# A minibinder against holo-[acyl-carrier-protein] synthase

A phenylalanine on one of the target's helices lies between a lysine-bearing loop and a patch of other nonpolar side chains. The target is holo-[acyl-carrier-protein] synthase from Bacillota, and the binder is a 92-residue helical protein. Every structure and change in binding described here comes from computer prediction, with no laboratory measurement.

Target sequence: MYKIGVDMTTVSRIEKSSEKPNFLAHVFTQRELDAFYHRDKPKFASLAANFAAKEAFSKALGTGIRAFGFNDVEILRDELGAPYFNFYGKAAEIVSLGGYSAQVSLSHEGDTAIAMVLLEKTKNIINL

Starting binder: GEREARRLAREIKEEIEELLEDPDVTPEEIADVLDELVDTAEEIAALSGDPAARAIFGDAEFLSAYHEINAGDEDPEEILEYARELAEKLAQ

That phenylalanine is the target's Phe23. The binder lays helix 3 across it, while helix 4 meets the target's Ile65 and Arg66. Each candidate is made from and compared with the current lead, initially the starting binder, and all replacements are in the binder.

## The nonpolar face of helix 3

The first candidate has glycine in place of Phe62 and threonine in place of Ile69. Phe62 rests against the target's His26, Val27 and Phe70; Ile69 contacts its Ile14, Ser17, Phe23 and Phe51, with a backbone hydrogen bond to Arg13. The predicted effect is negative. No reliable binding arrangement emerges, plausibly because both replacements remove nonpolar bulk.

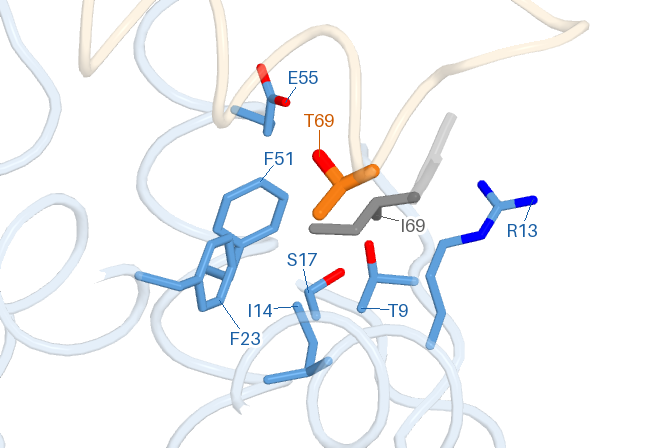
Threonine in place of Ile69, with the old side chain gray, the new one orange and target residues, including Ile14, Phe23 and Phe51, blue. Only one of the repeated predictions is pictured each time, with dashes for its possible hydrogen bonds; the text counts only contacts that most of the models share.

Next come leucine in place of Phe62 and asparagine in place of Gly58, which grazes the target's His26. Together they have a negative predicted effect. Leucine keeps the target's His26 and Phe70 but misses Val27, asparagine finds no lasting partner, and hydrogen bonds from the binder's Glu61, Ser64 and Glu78 disappear. Either replacement could be unseating the helix.

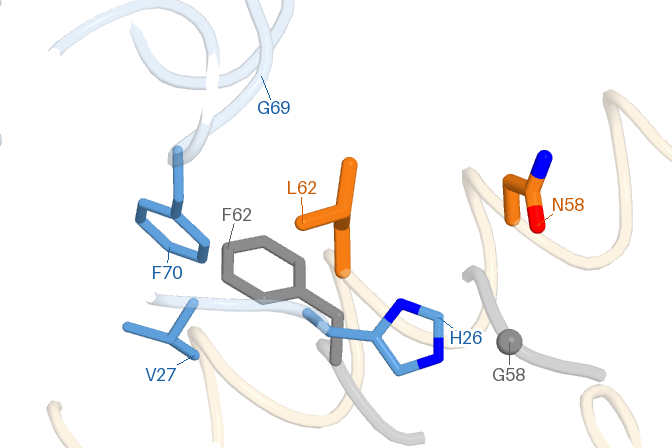
Leucine in place of Phe62 and asparagine in place of Gly58, near the target's His26, Val27 and Phe70.

Tyrosine in place of Ile69, within its nonpolar cluster, is paired with glutamine in place of Tyr82, which leans on the target's Arg66 from helix 4. The predicted effect is strongly negative. The complex cannot be modelled reliably; crowding at 69 and loss of the ring at 82 are both possible causes.

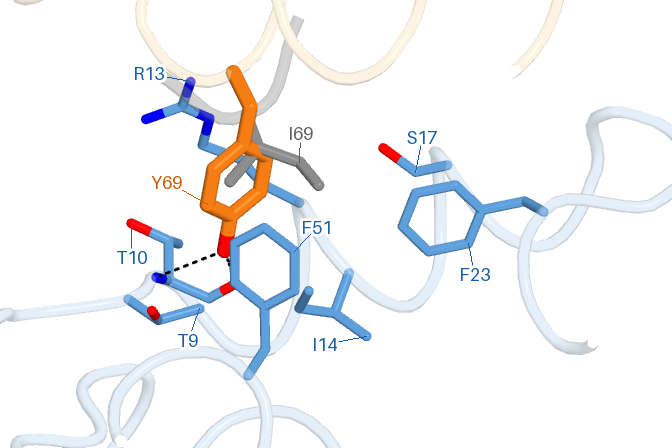
Tyrosine in place of Ile69, among the target's Ile14, Ser17, Phe23 and Phe51.

## The rim and helix 4

Glutamate in place of Ala71, a loop residue brushing the target's Arg13, accompanies glutamine in place of Glu85, which forms a salt bridge with the target's Arg66. The predicted effect is neutral. Both new side chains only skim those arginines, suggesting that the salt bridge is dispensable here.

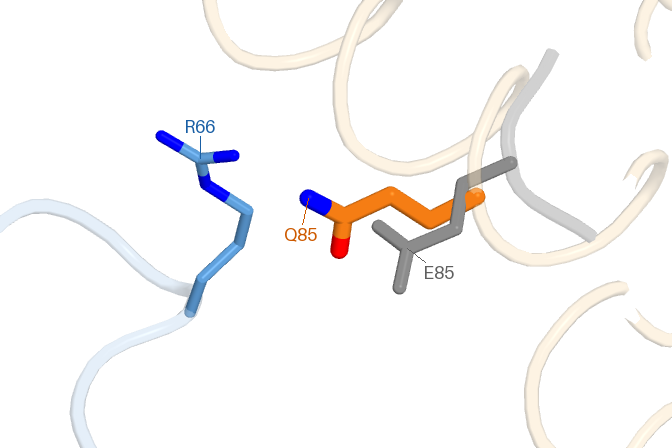
Glutamine in place of Glu85, beside the target's Arg66.

On helix 3, a candidate carries leucine in place of Phe57, which grazes the target's Asn22, and isoleucine in place of Ser64, which hydrogen-bonds to the target's Lys20. Predicted binding is essentially unchanged. Neither newcomer holds a contact, so the serine's bond probably contributes little.

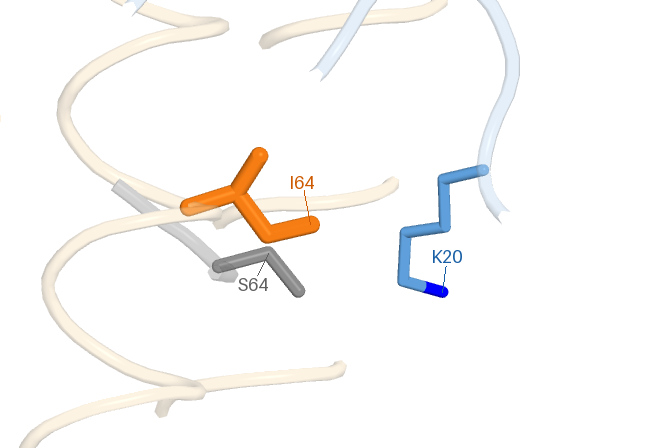
Isoleucine in place of Ser64, near the target's Lys20.

Valine in place of Ile79 shortens a helix 4 side chain that just reaches the target's Ile65. Again the predicted effect is neutral. Valine loses that touch, and the binder's Tyr66 slips from the target's Glu55 and Phe70, apparently at little cost.

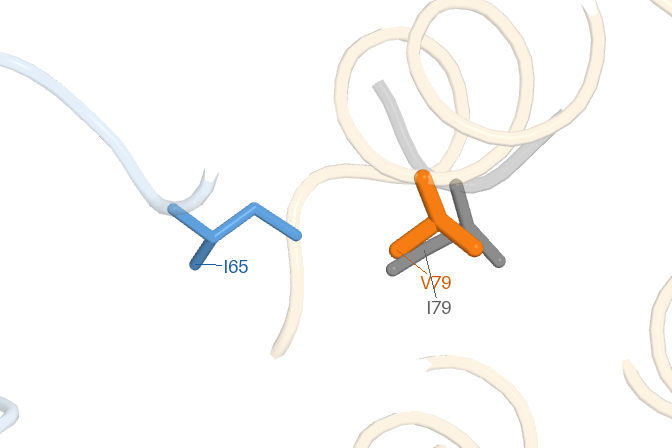
Valine in place of Ile79, near the target's Ile65.

Glu78 lies against the target's Ile65 and hydrogen-bonds to its backbone. With leucine in place of Glu78, the predicted effect is negligible. Leucine gives up the bond but keeps the packing, which may be enough beside a nonpolar residue.

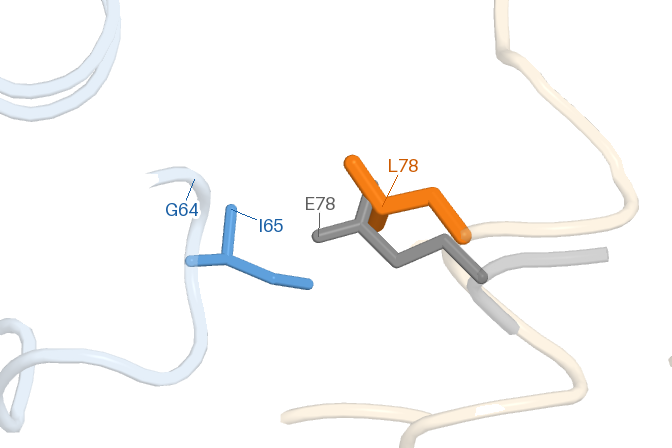
Leucine in place of Glu78, beside the target's Gly64 and Ile65.

Proline in place of the same Glu78 comes with arginine in place of Asn70, a helix 3 residue hydrogen-bonded to the target's Glu55. This pair has a strongly negative predicted effect, leaving no dependable complex. Proline may distort helix 4, or arginine may be repelled by the target's nearby Arg13.

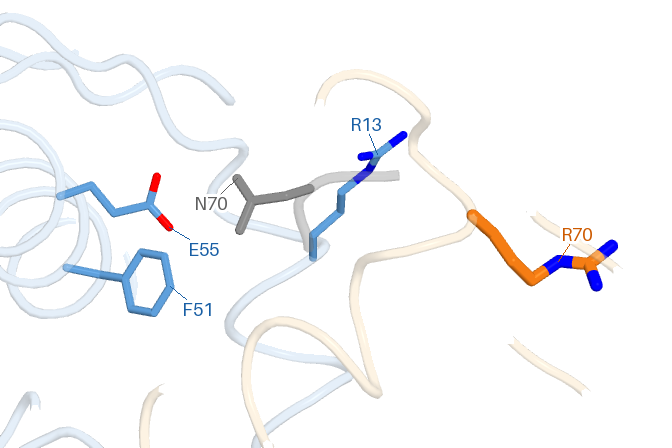
Arginine in place of Asn70, overlaid on the earlier design's pose near the target's Arg13, Phe51 and Glu55.

Glutamine in place of Glu81 removes a charge from a helix 4 residue in marginal contact with the target's Arg66. The predicted effect is neutral. Glutamine stays equally peripheral, so the charge appears unimportant.

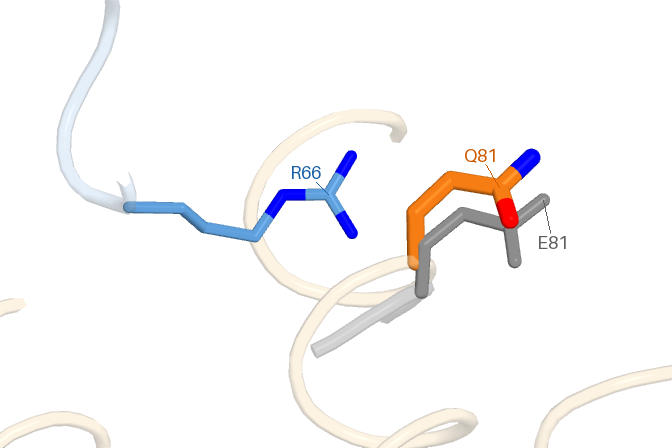
Glutamine in place of Glu81, near the target's Arg66.

## Helix 3 along the Lys20 loop

One candidate puts serine in place of both Glu68, which forms salt bridges with the target's Lys16 and Lys20, and Ile69, which sits against the target's Ile14 and Phe51. The predicted effect is strongly negative. No trustworthy arrangement remains, perhaps because charge pairing and nonpolar packing go at once.

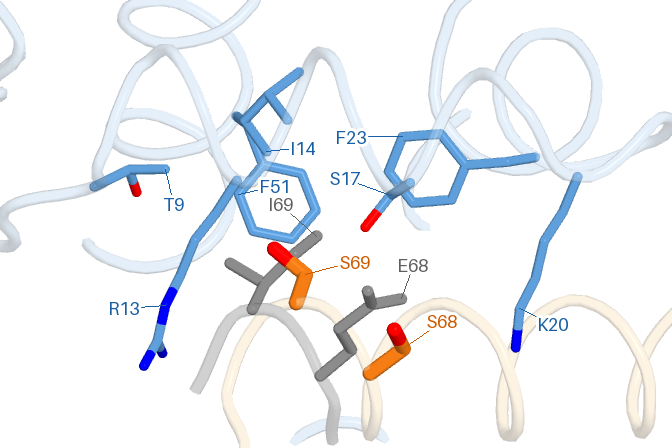
Serines in place of Glu68 and Ile69, near the target's Ile14, Lys20, Phe23 and Phe51.

Leucine in place of Glu61 is combined with tryptophan in place of Asn70. Glu61 contacts the target's Pro21 and hydrogen-bonds to Asn22, while Asn70 bonds to the target's Glu55. Here too the predicted effect is strongly negative, and the binder's placement becomes uncertain. Leucine's side chain cannot hydrogen-bond, and tryptophan may be too broad, but their shares cannot be separated.

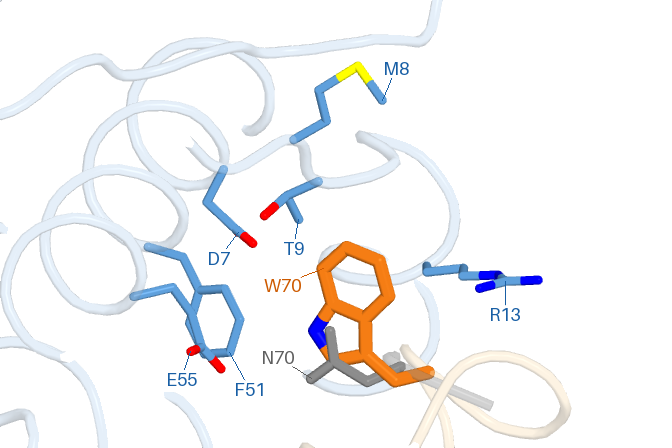
Tryptophan in place of Asn70, near the target's Asp7, Thr9, Phe51 and Glu55.

Another candidate has aspartate in place of both Ala65, which rests on the target's Phe23, and Glu85, the partner of the target's Arg66. The predicted effect is positive, and this becomes the current lead. Both aspartates retain those contacts, and Asp65 adds a salt bridge to the target's Lys20 as the binder's Ser64 releases it. That bridge may help, though neither replacement is tested alone.

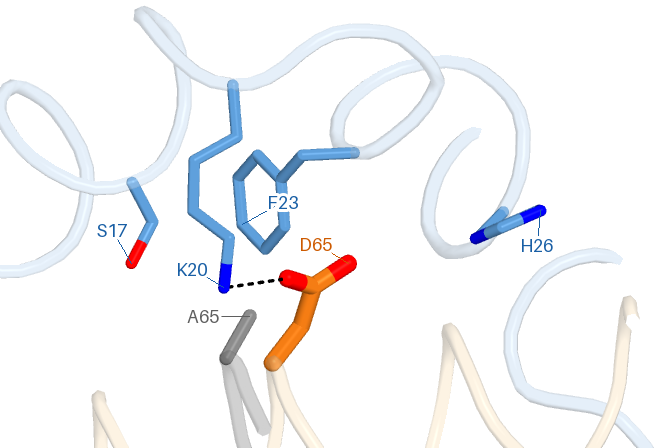
Aspartate in place of Ala65, near the target's Lys20 and Phe23.

Serine in place of the new Asp65, with its Lys20 and Phe23 contacts on the target, joins tryptophan in place of Phe57, now without a steady partner. With a positive predicted effect, this candidate becomes the current lead. Serine keeps Phe23 but loses the salt bridge, and tryptophan settles on the target's Pro21. The binder's Asp59 and Glu61 gain hydrogen bonds to the target's His26 and Asn22 backbone, respectively. Aromatic packing on proline could explain the gain; a charge at 65 seems unnecessary.

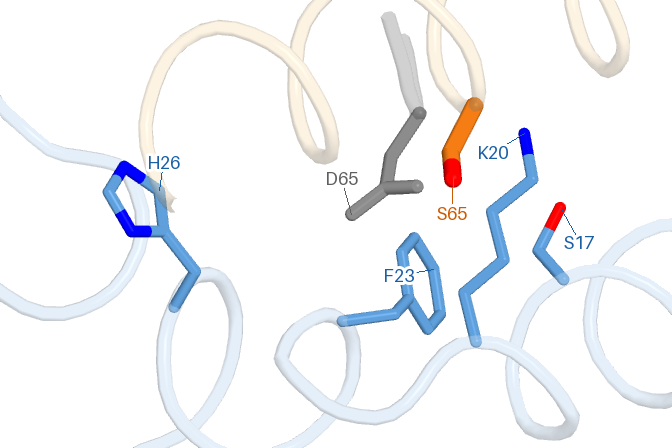
Serine in place of Asp65, near the target's Lys20 and Phe23.

Aspartate in place of Glu68 shortens the acid paired with the target's Lys20. The predicted effect is neutral. The salt bridge survives, presumably because the flexible lysine can reach either acid.

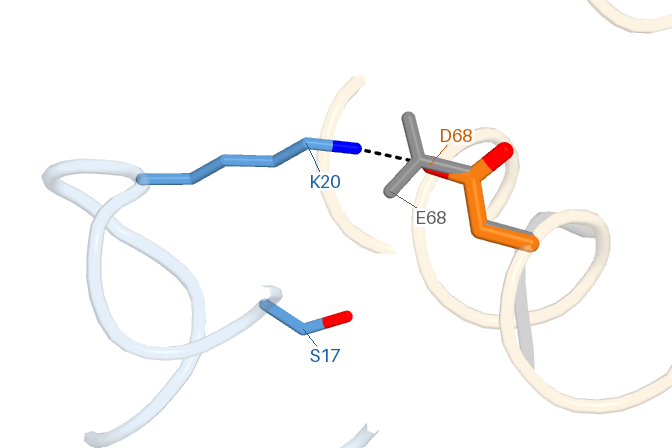
Aspartate in place of Glu68, near the target's Ser17 and Lys20.

Aspartate in place of Glu61 shortens a side chain that lies along the target's Pro21 and Asn22, bonding to the latter's backbone and side chain. This time the predicted effect is negative. Aspartate leaves the loop and bonds to the target's His26, suggesting that glutamate's reach matters.

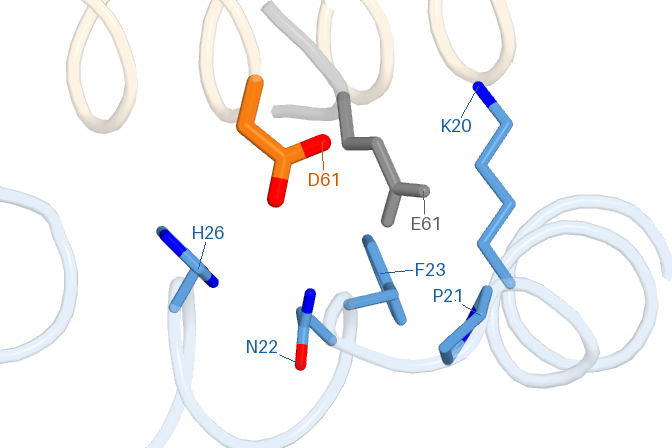
Aspartate in place of Glu61, near the target's Pro21, Asn22 and His26.

## The two ends of helix 3 and the face between

Tyrosine in place of Asn70 changes the residue bonded to the target's Glu55. The predicted effect is positive, making this the current lead. Tyrosine lies against the target's Asp7, Phe51 and Glu55 and hydrogen-bonds to the strand residues Asp7 and Thr9, although the binder's Ser64 and Ile69 lose the target's Lys20 and Phe23, respectively. A ring tipped with a hydroxyl, which neither arginine nor tryptophan offers, seems to suit this partly polar surface.

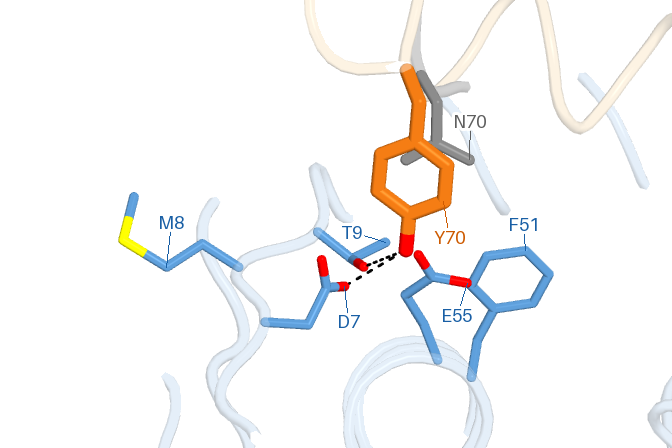
Tyrosine in place of Asn70, near the target's Asp7, Thr9, Phe51 and Glu55.

Threonine in place of Ile56, which has no lasting target contact, accompanies lysine in place of Gly58, which skims the target's Asn22 and His26. Their predicted effect is negative. Threonine remains unengaged and lysine presses on Asn22; these contacts do not explain the decline.

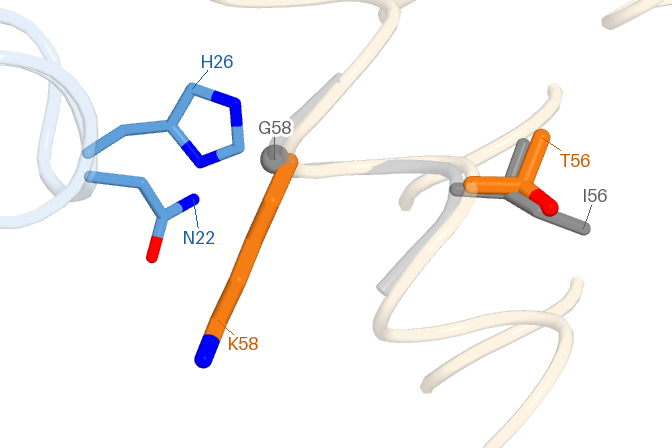
Lysine in place of Gly58 and threonine in place of Ile56, with the target's Asn22 and His26.

Tyrosine in place of Phe62, against the target's His26, Val27 and Phe70, comes with methionine in place of Glu68, the partner of the target's Lys20. The predicted effect is strongly negative, with no credible complex. Burying a hydroxyl, losing the salt bridge, or both could be responsible.

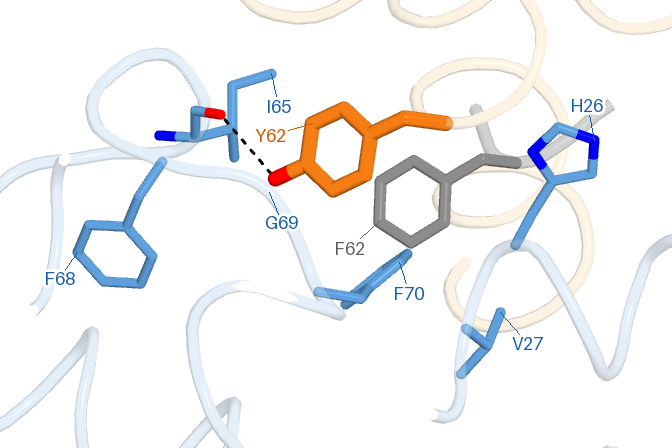
Tyrosine in place of Phe62, near the target's His26, Val27 and Phe70.

Lysine in place of Gly58, beside the target's Asn22 and His26, is also tried with aspartate in place of Ala53, which has no steady contact. The predicted effect is negative. Aspartate finds no partner and lysine again meets Asn22. The shared lysine is the likelier cause, perhaps through crowding, though it is never isolated.

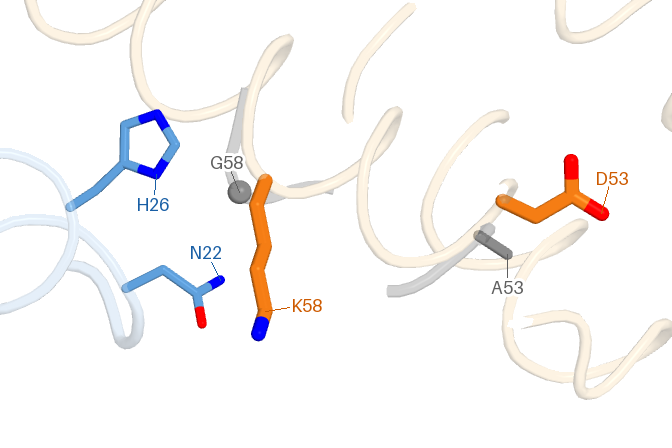
Lysine in place of Gly58 and aspartate in place of Ala53, with the target's Asn22 and His26.

## The whole interface

The best design is the candidate that introduced Tyr70, and it also carries Trp57, Ser65 and Asp85. Its interface is confidently modelled, and its predicted binding is far better than the starting binder's.

Final binder: GEREARRLAREIKEEIEELLEDPDVTPEEIADVLDELVDTAEEIAALSGDPAARAIWGDAEFLSSYHEIYAGDEDPEEILEYARDLAEKLAQ

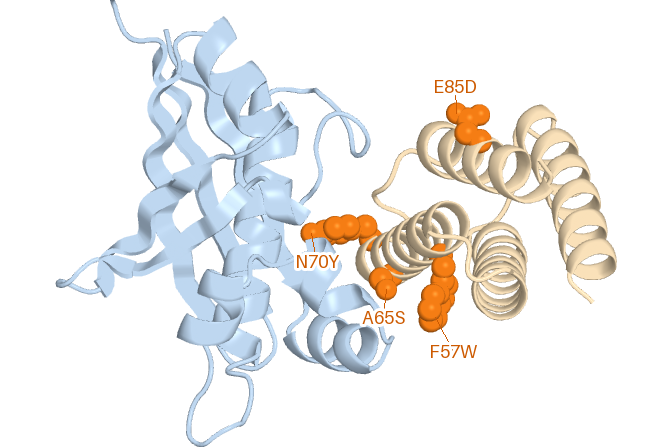
The final complex, with the target pale blue, the binder pale orange and side chains that differ from the start as orange spheres.

The predictions favor a nonpolar center on helix 3: Phe62 against the target's Val27 and Phe70, and Ile69 against its Ile14 and Phe51. Every candidate altering either fares worse, though always with a second replacement.

Around that center, they favor tyrosine at binder position 70 for the target's Asp7 and Thr9, full-length glutamate at 61 for its Asn22, and either acid at 68 for its Lys20. Tryptophan at 57 on the target's Pro21 and serine at 65 on its Phe23 are supported as a pair. The binder's Tyr66 and Tyr82 both cover the target's Ile65, but their individual value is untested.

Helix 4 tolerates modest changes at 78, 79, 81 and 85. The predictions argue against shortening Glu61 and, less decisively, against enlarging Gly58, putting proline in helix 4, or adding polar groups at 62 and 69.